Student: The target is a DUF1798 domain-containing protein from Aeribacillus: MDEEQVRKITEQLLQVIQKSAQRFERTKKEGLEYDFFAEIKPSVDKILPILDEWEIVAKKWINKYHPRYLHSQQIDTAKEHIENIVIQSFFQDTSKVRFKNIKESAEYTLRSMIREMEKK

The starting nanobody is: QVQLVESGGGLVQPGGSLRLSCAASGFTISDYRMIWVRQAPGKGPEWIAYIYGDSRRYRDDSTKGRFTISRDNAKNTLYLQMTSLKPEDTALYYCARITGNLRGLLYRGPGTQVTVSS

Predicted complex (target, then binder):
Amino acid sequence: MDEEQVRKITEQLLQVIQKSAQRFERTKKEGLEYDFFAEIKPSVDKILPILDEWEIVAKKWINKYHPRYLHSQQIDTAKEHIENIVIQSFFQDTSKVRFKNIKESAEYTLRSMIREMEKK
Amino acid sequence: QVQLVESGGGLVQPGGSLRLSCAASGFTISDYRMIWVRQAPGKGPEWIAYIYGDSRRYRDDSTKGRFTISRDNAKNTLYLQMTSLKPEDTALYYCARITGNLRGLLYRGPGTQVTVSS
């Protein structure tokens, strides 16, 4: 497993989170309505394969190197949170507090992954 | 088990009205964005309206003027009241739950047919 590949995908997902947060800010501030099939679903479809690949390669890395403070359960949780972040960013009625909490949790896991790989 | 079952469709003349129902089981509809979608033969799916909490959203002003989305939390049932129906409203109408995961973004029912014809 190429650690550079795992690092690149993990950083790509951090960018996905940042772009979703920017979208959410605009959605709330500008009162934007997105077309579900023309805008939301295609955006979601673009992220799905990236997230699926990340789950596989991140878990393989954990199973090979056994980092002390990063476990497969955190990968599962981060995946769910990233899916939620992407989807919920399109809706004006998404709670700001809940969005922030999920975002920070997912970012913490992704940054922890990068940190553990740097120790190797 | 999560289930959505639509009813209330049928054949109606132009200018007529129909009320569609979507009975949900296995989850609480007030916890999710619930959406009505329609699909005419040979066309892509078309979003109509969704409801979440006290928020109601419609595809456009024309839809909002003729269609009303609502729910009855006690019956765990979603509704779409349609008025001033036109031939171009002919489609399969289904309800769906917008999920929090990317692979199964919509969990939908089998739908109910609405046919508007003279």

All structures and changes in binding here are predictions, not measurements.

What do the binder mutations R33M and Y50M do in the first trial?

Tutor: Predicted binding is far weaker than for the starting design, which remains our reference. In CDR1, R33 forms a salt bridge with target D93 and hydrogen bonds to target Q88 and T94. Both it and Y50, in CDR2, rest against target F91. Methionine cannot replace those polar links, but the variant has no reliable pose, and neither mutation can be blamed alone.

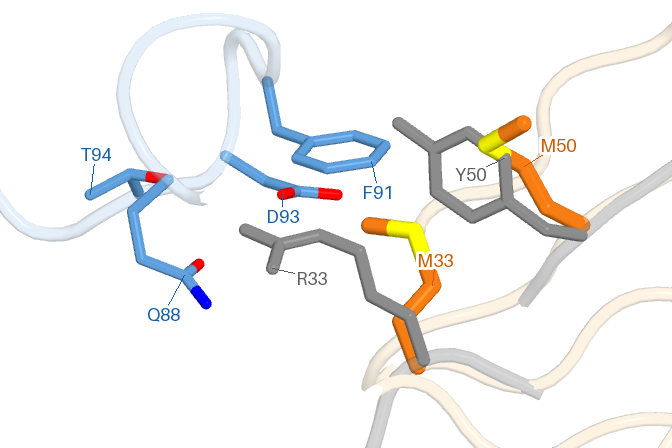
R33M and Y50M laid onto the earlier pose, with old side chains gray, new ones orange and target Q88, F91, D93 and T94 blue. These views use one predicted model apiece and draw its polar contacts as dashes; the description keeps to bonds found in a majority of the models.

Student: What about S55N with R57Y, in CDR2?

Tutor: That pair is predicted to be strongly deleterious. In the reference, S55 hydrogen-bonds to target D93 and R57 pairs with target E33. Removing a positive charge beside these acids may hurt, though the variant cannot be placed well enough to tell.

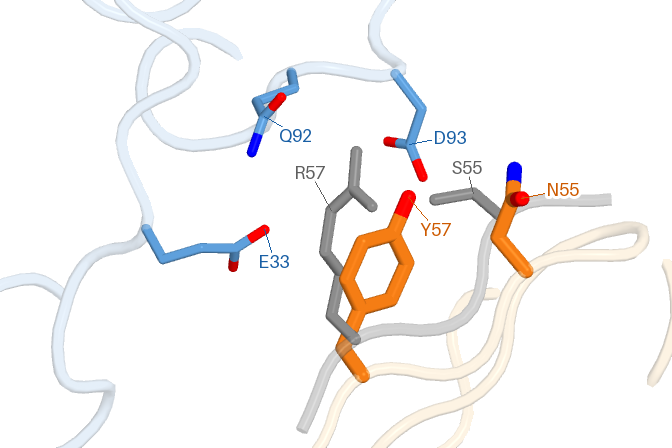
S55N and R57Y with target E33, Q92 and D93.

Student: And T99I with L102V, in CDR3?

Tutor: Predicted binding is about the same, so the reference stays. L102 sits among target V44, I47, L48, E83, V86 and I87, whereas valine finds no lasting contact. Meanwhile I99 leans on target I87 and Q88, and binder Y50 gains a hydrogen bond to target D93. These gains may offset the loss.

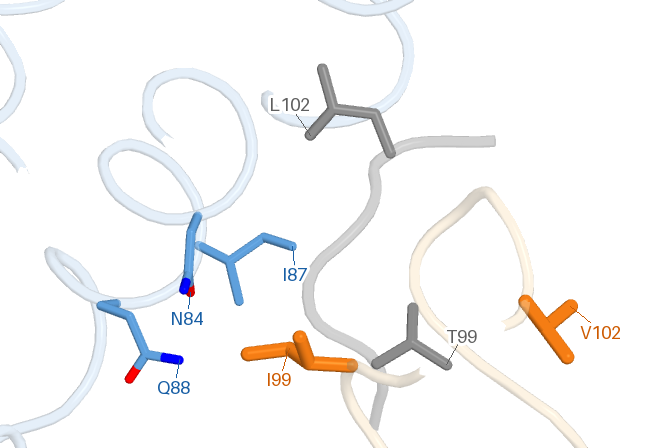
T99I and L102V near target N84, I87 and Q88, with the old binder laid onto the new pose.

Student: How do T99S and L105F, also in CDR3, fare?

Tutor: They are computed to be favorable, and both enter the reference. Binder position 99 only grazes target I87, before and after. The larger F105 keeps target I87 and trades F36 for I40 and V44. Elsewhere, binder R59 gains a salt bridge to target D35, while binder Y52 and S55 let go of target D93. This trial cannot separate the two mutations.

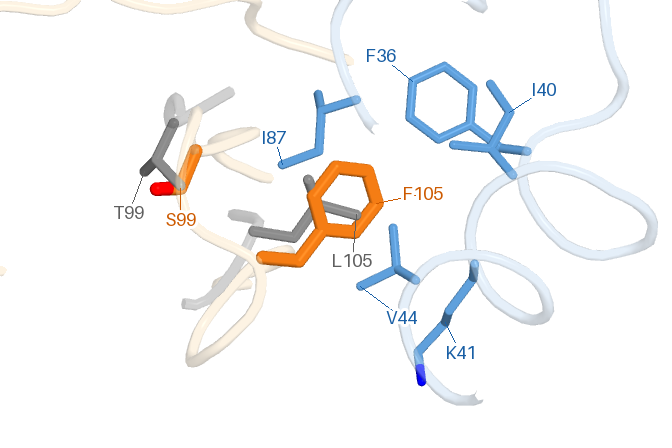
T99S and L105F with target F36, I40, K41, V44 and I87.

Student: What does G100H do in the same loop?

Tutor: Predicted binding is stronger, and H100 is carried forward. Like the glycine, it only skims target E83, N84, I87 and Q88, so the contacts don't explain the gain. Replacing a flexible glycine might steady the loop.

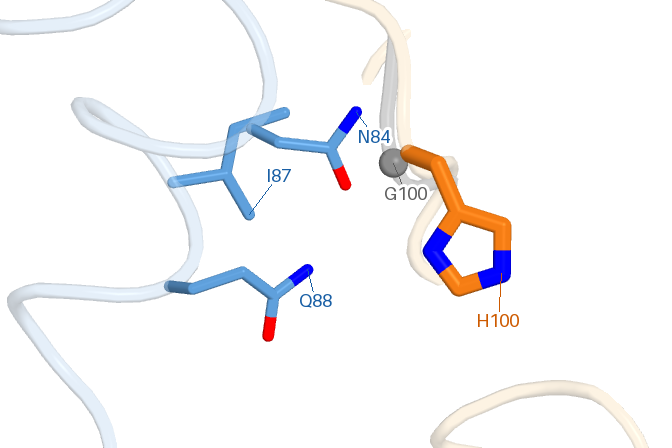
G100H beside target N84, I87 and Q88.

Student: What happens with L102Y?

Tutor: It is computed to be highly unfavorable. Tyrosine keeps the backbone hydrogen bond to target E83, but of the target's hydrophobic patch it holds only L48. The binder's neighboring R103 also loses its salt bridge to target D52. A long ring tipped with a hydroxyl probably fits this nonpolar site poorly and displaces the loop.

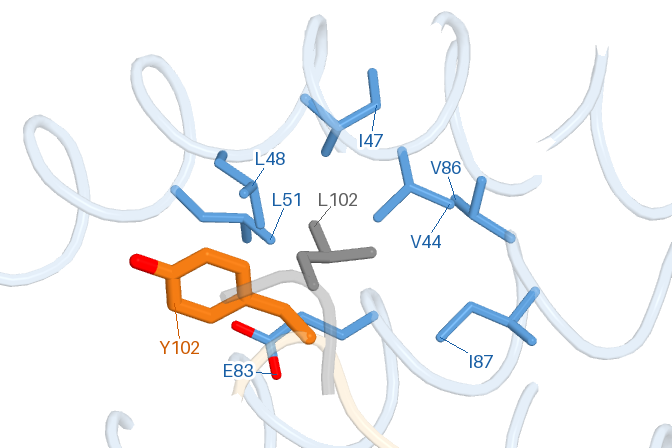
L102Y with target V44, I47, L48, L51, E83, V86 and I87.

Student: And R33Y together with R103K?

Tutor: Predicted binding is much weaker, and no dependable pose emerges. Both arginines form salt bridges in the reference, R33 to target D93 and R103 to target D52. Tyrosine removes one charge, while lysine keeps the other with less reach and fewer hydrogen-bond donors. Either could matter.

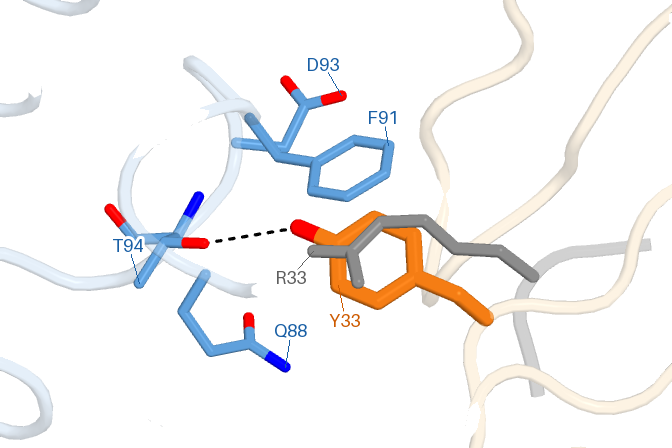
R33Y with target Q88, F91, D93 and T94.

Student: What about R103H alone?

Tutor: The mutation is predicted to be deleterious. Arginine lies along target L48 and reaches D52, whereas histidine merely brushes target L48 and E83. Being shorter and mostly uncharged, it presumably cannot sustain the salt bridge.

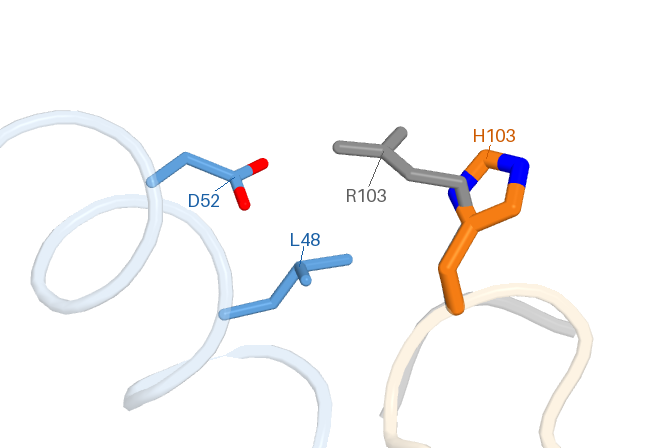
R103H with target L48 and D52.

Student: How does R33V with L102W turn out?

Tutor: It is computed to be very unfavorable. Valine cannot reproduce the polar bonds from R33 to target Q88 and D93, and tryptophan may be too bulky for the leucine's place between the target helices. Without a trustworthy pose, both explanations remain guesses.

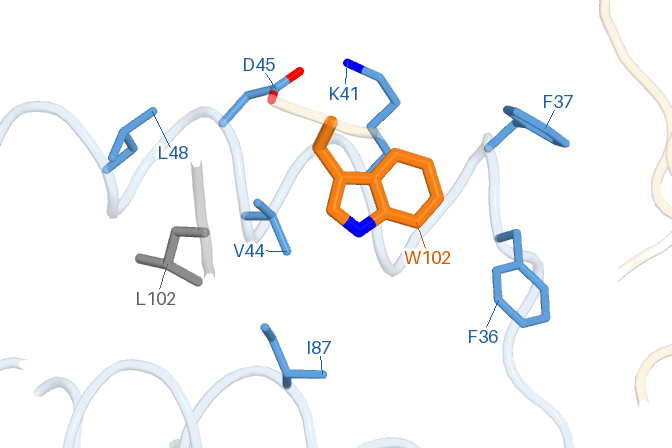
L102W laid onto the earlier pose, near target residues including V44, L48 and I87.

Student: What if F105L restores the original leucine?

Tutor: That is predicted to be neutral, and the reference keeps F105. Leucine still touches target V44 and I87, exchanging I40 for F36 and K41. Either hydrophobic side chain seems to serve, which cautions against crediting phenylalanine alone for the earlier gain.

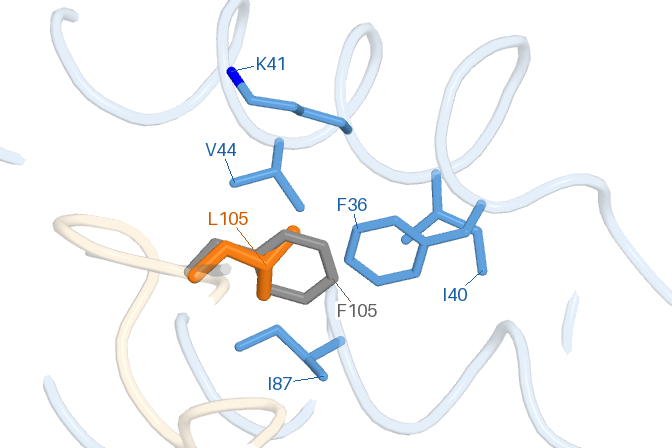
F105L with target F36, I40, K41, V44 and I87.

Student: And S55T, back in CDR2?

Tutor: Predicted binding is essentially unchanged, so S55 stays. In this reference serine hardly reaches target D93, and the same holds for threonine. The extra methyl group appears to have little to act on.

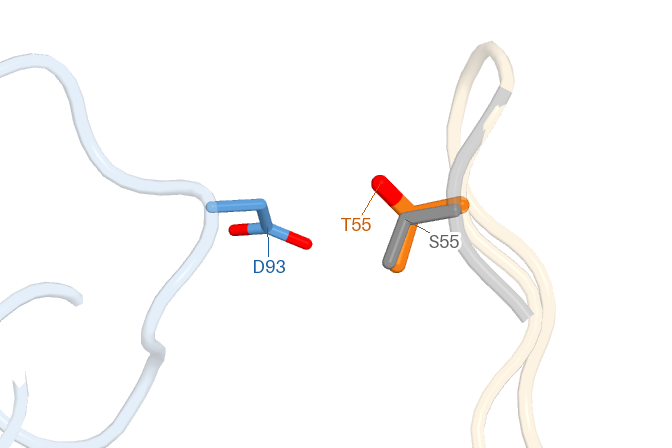
S55T beside target D93.

Student: What comes of L102N with R103H?

Tutor: Together they are predicted to be severely deleterious. N102 leaves the hydrophobic patch and only skirts target K79 and E83, while H103 holds nothing consistently. The setback exceeds that of R103H alone, suggesting that polar asparagine is a poor substitute for leucine despite its similar size.

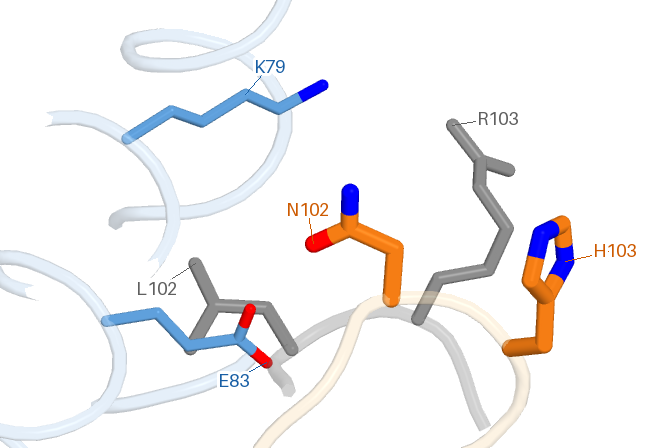
L102N and R103H near target K79 and E83, with the old binder laid onto the new pose.

Student: What does L106D do, further along CDR3?

Tutor: It makes predicted binding far weaker. Leucine covers target F37, but aspartate has no stable partner, and binder L102 loses its backbone hydrogen bond to target E83. A carboxylate is costly to bury against an aromatic ring, which may unsettle the whole loop.

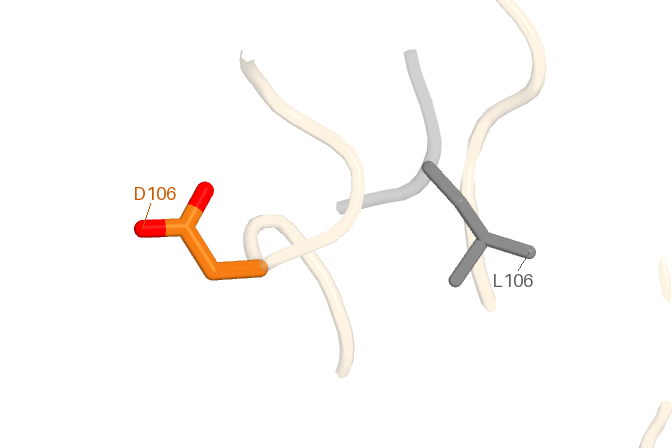
L106D, with the old binder laid onto the new pose and no target residue near enough to draw.

Student: How about R57H with L102M?

Tutor: The pair is computed to be neutral and is not kept. Methionine, flexible and nonpolar, reproduces the leucine's contacts, including the backbone hydrogen bond. H57 stays against target E33 and Q92, with a hydrogen bond to E33 replacing the salt bridge. That charge pair therefore looks dispensable here.

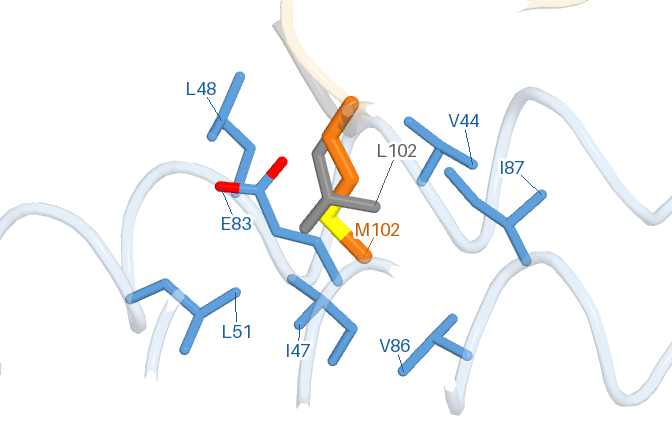
L102M with target V44, I47, L48, L51, E83, V86 and I87.

Student: And R33F with I35Y, both in CDR1?

Tutor: Predicted binding is weaker. F33 retains contact with target F91 but gives up the bonds to Q88 and D93, while Y35 meets target F36 as isoleucine does. Binder R57 picks up a salt bridge to target D93, perhaps compensating in part. The missing R33 bonds are a plausible cause, though the bulkier Y35 could contribute.

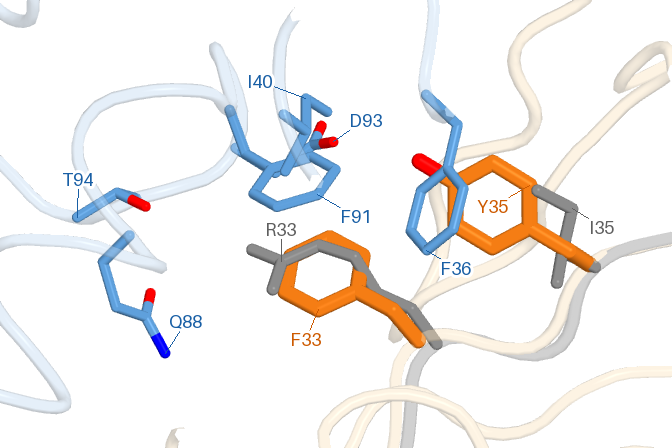
R33F and I35Y with target F36, I40, Q88, F91, D93 and T94.

Student: What is the result of I35V with L102F?

Tutor: They are predicted to be neutral, leaving the reference as it is. V35 still reaches target F36. F102 fills the hydrophobic patch and extends to target L51, though the backbone hydrogen bond to target E83 goes. Since a ring can fit here, tyrosine's trouble may lie in its hydroxyl.

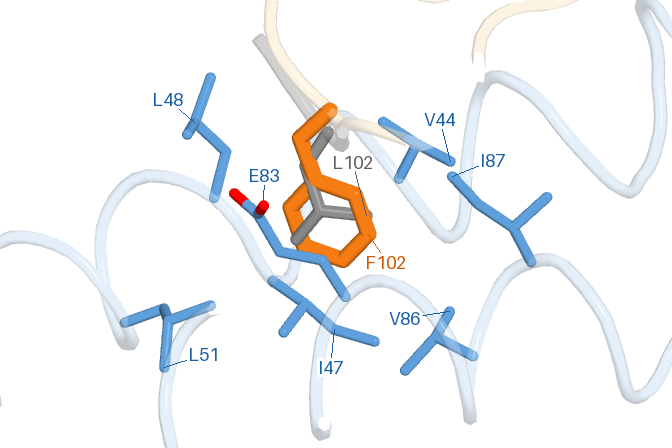
L102F with target V44, I47, L48, L51, E83, V86 and I87.

Student: What about I35L with N101R?

Tutor: This pair is predicted to be beneficial and joins the reference. L35 keeps the contact with target F36. In CDR3, N101 already lies against target E83, and arginine adds a salt bridge to it. That new charge pair is the likelier explanation, although neither mutation is tested alone.

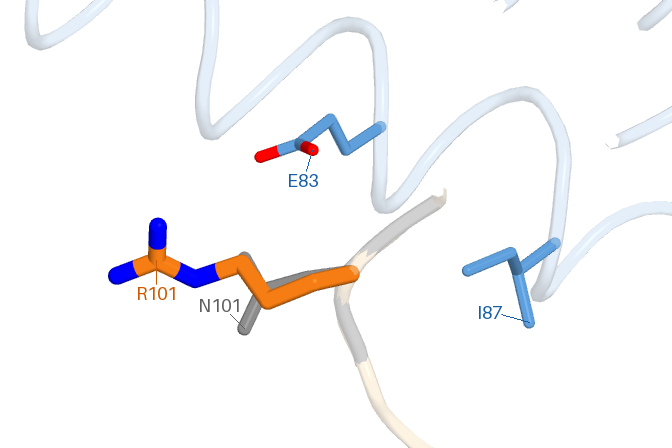
N101R with target E83 and I87.

Student: And F105L on this reference?

Tutor: Predicted binding hardly moves, so F105 remains. Leucine keeps target V44 and I87 and swaps I40 for F36. Binder L106 also gains target F36, while binder L35, W47 and Y50 lose it. The hydrophobic contacts seem to be redistributed with no net benefit.

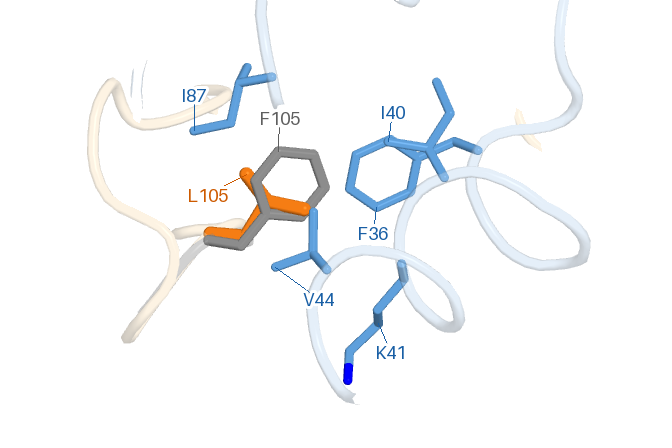
F105L among target F36, I40, K41, V44 and I87.

Student: Which design is best overall?

Tutor: The one carrying I35L, T99S, G100H, N101R and L105F. Its predicted binding is far stronger than the starting design's, and its interface is modelled with confidence. Its sequence is: QVQLVESGGGLVQPGGSLRLSCAASGFTISDYRMLWVRQAPGKGPEWIAYIYGDSRRYRDDSTKGRFTISRDNAKNTLYLQMTSLKPEDTALYYCARISHRLRGFLYRGPGTQVTVSS

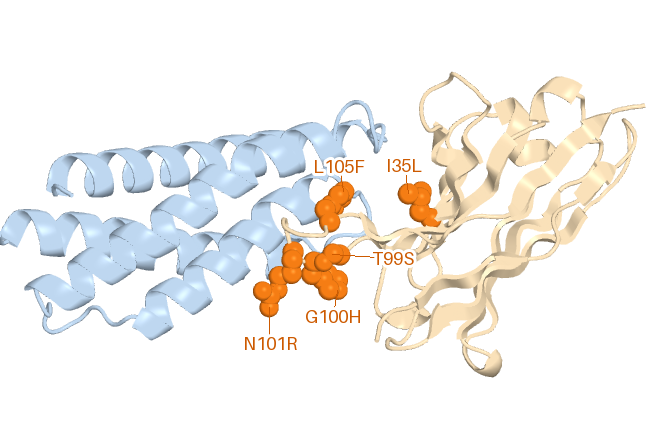
The whole final complex, with the target pale blue, the binder pale orange and side chains that differ from the start as orange spheres.

Student: So what does this target want from a binder?

Tutor: The predictions favor hydrophobic contacts bordered by positive charges. Binder position 102 suits a sizeable nonpolar side chain against target V44, I47, L48, V86 and I87. Leucine fits, and methionine and phenylalanine are tolerated in paired mutations. Nearby, binder position 105 accepts phenylalanine or leucine.

The target's aromatic loop residues are covered too: F36 by binder L35, W47, Y50 and I98, and F37 by binder L106 and the framework's V37 and P45.

Around these patches, the predictions favor arginine at binder positions 33, 101 and 103, facing target D93, E83 and D52 respectively, although only R103 is tested in isolation. They also prefer histidine to glycine at binder position 100, for reasons the contacts leave open.

They argue against tyrosine or asparagine at binder position 102, aspartate at 106 and histidine at 103. Replacing R33 also looks risky, since every pair of mutations that does so weakens predicted binding.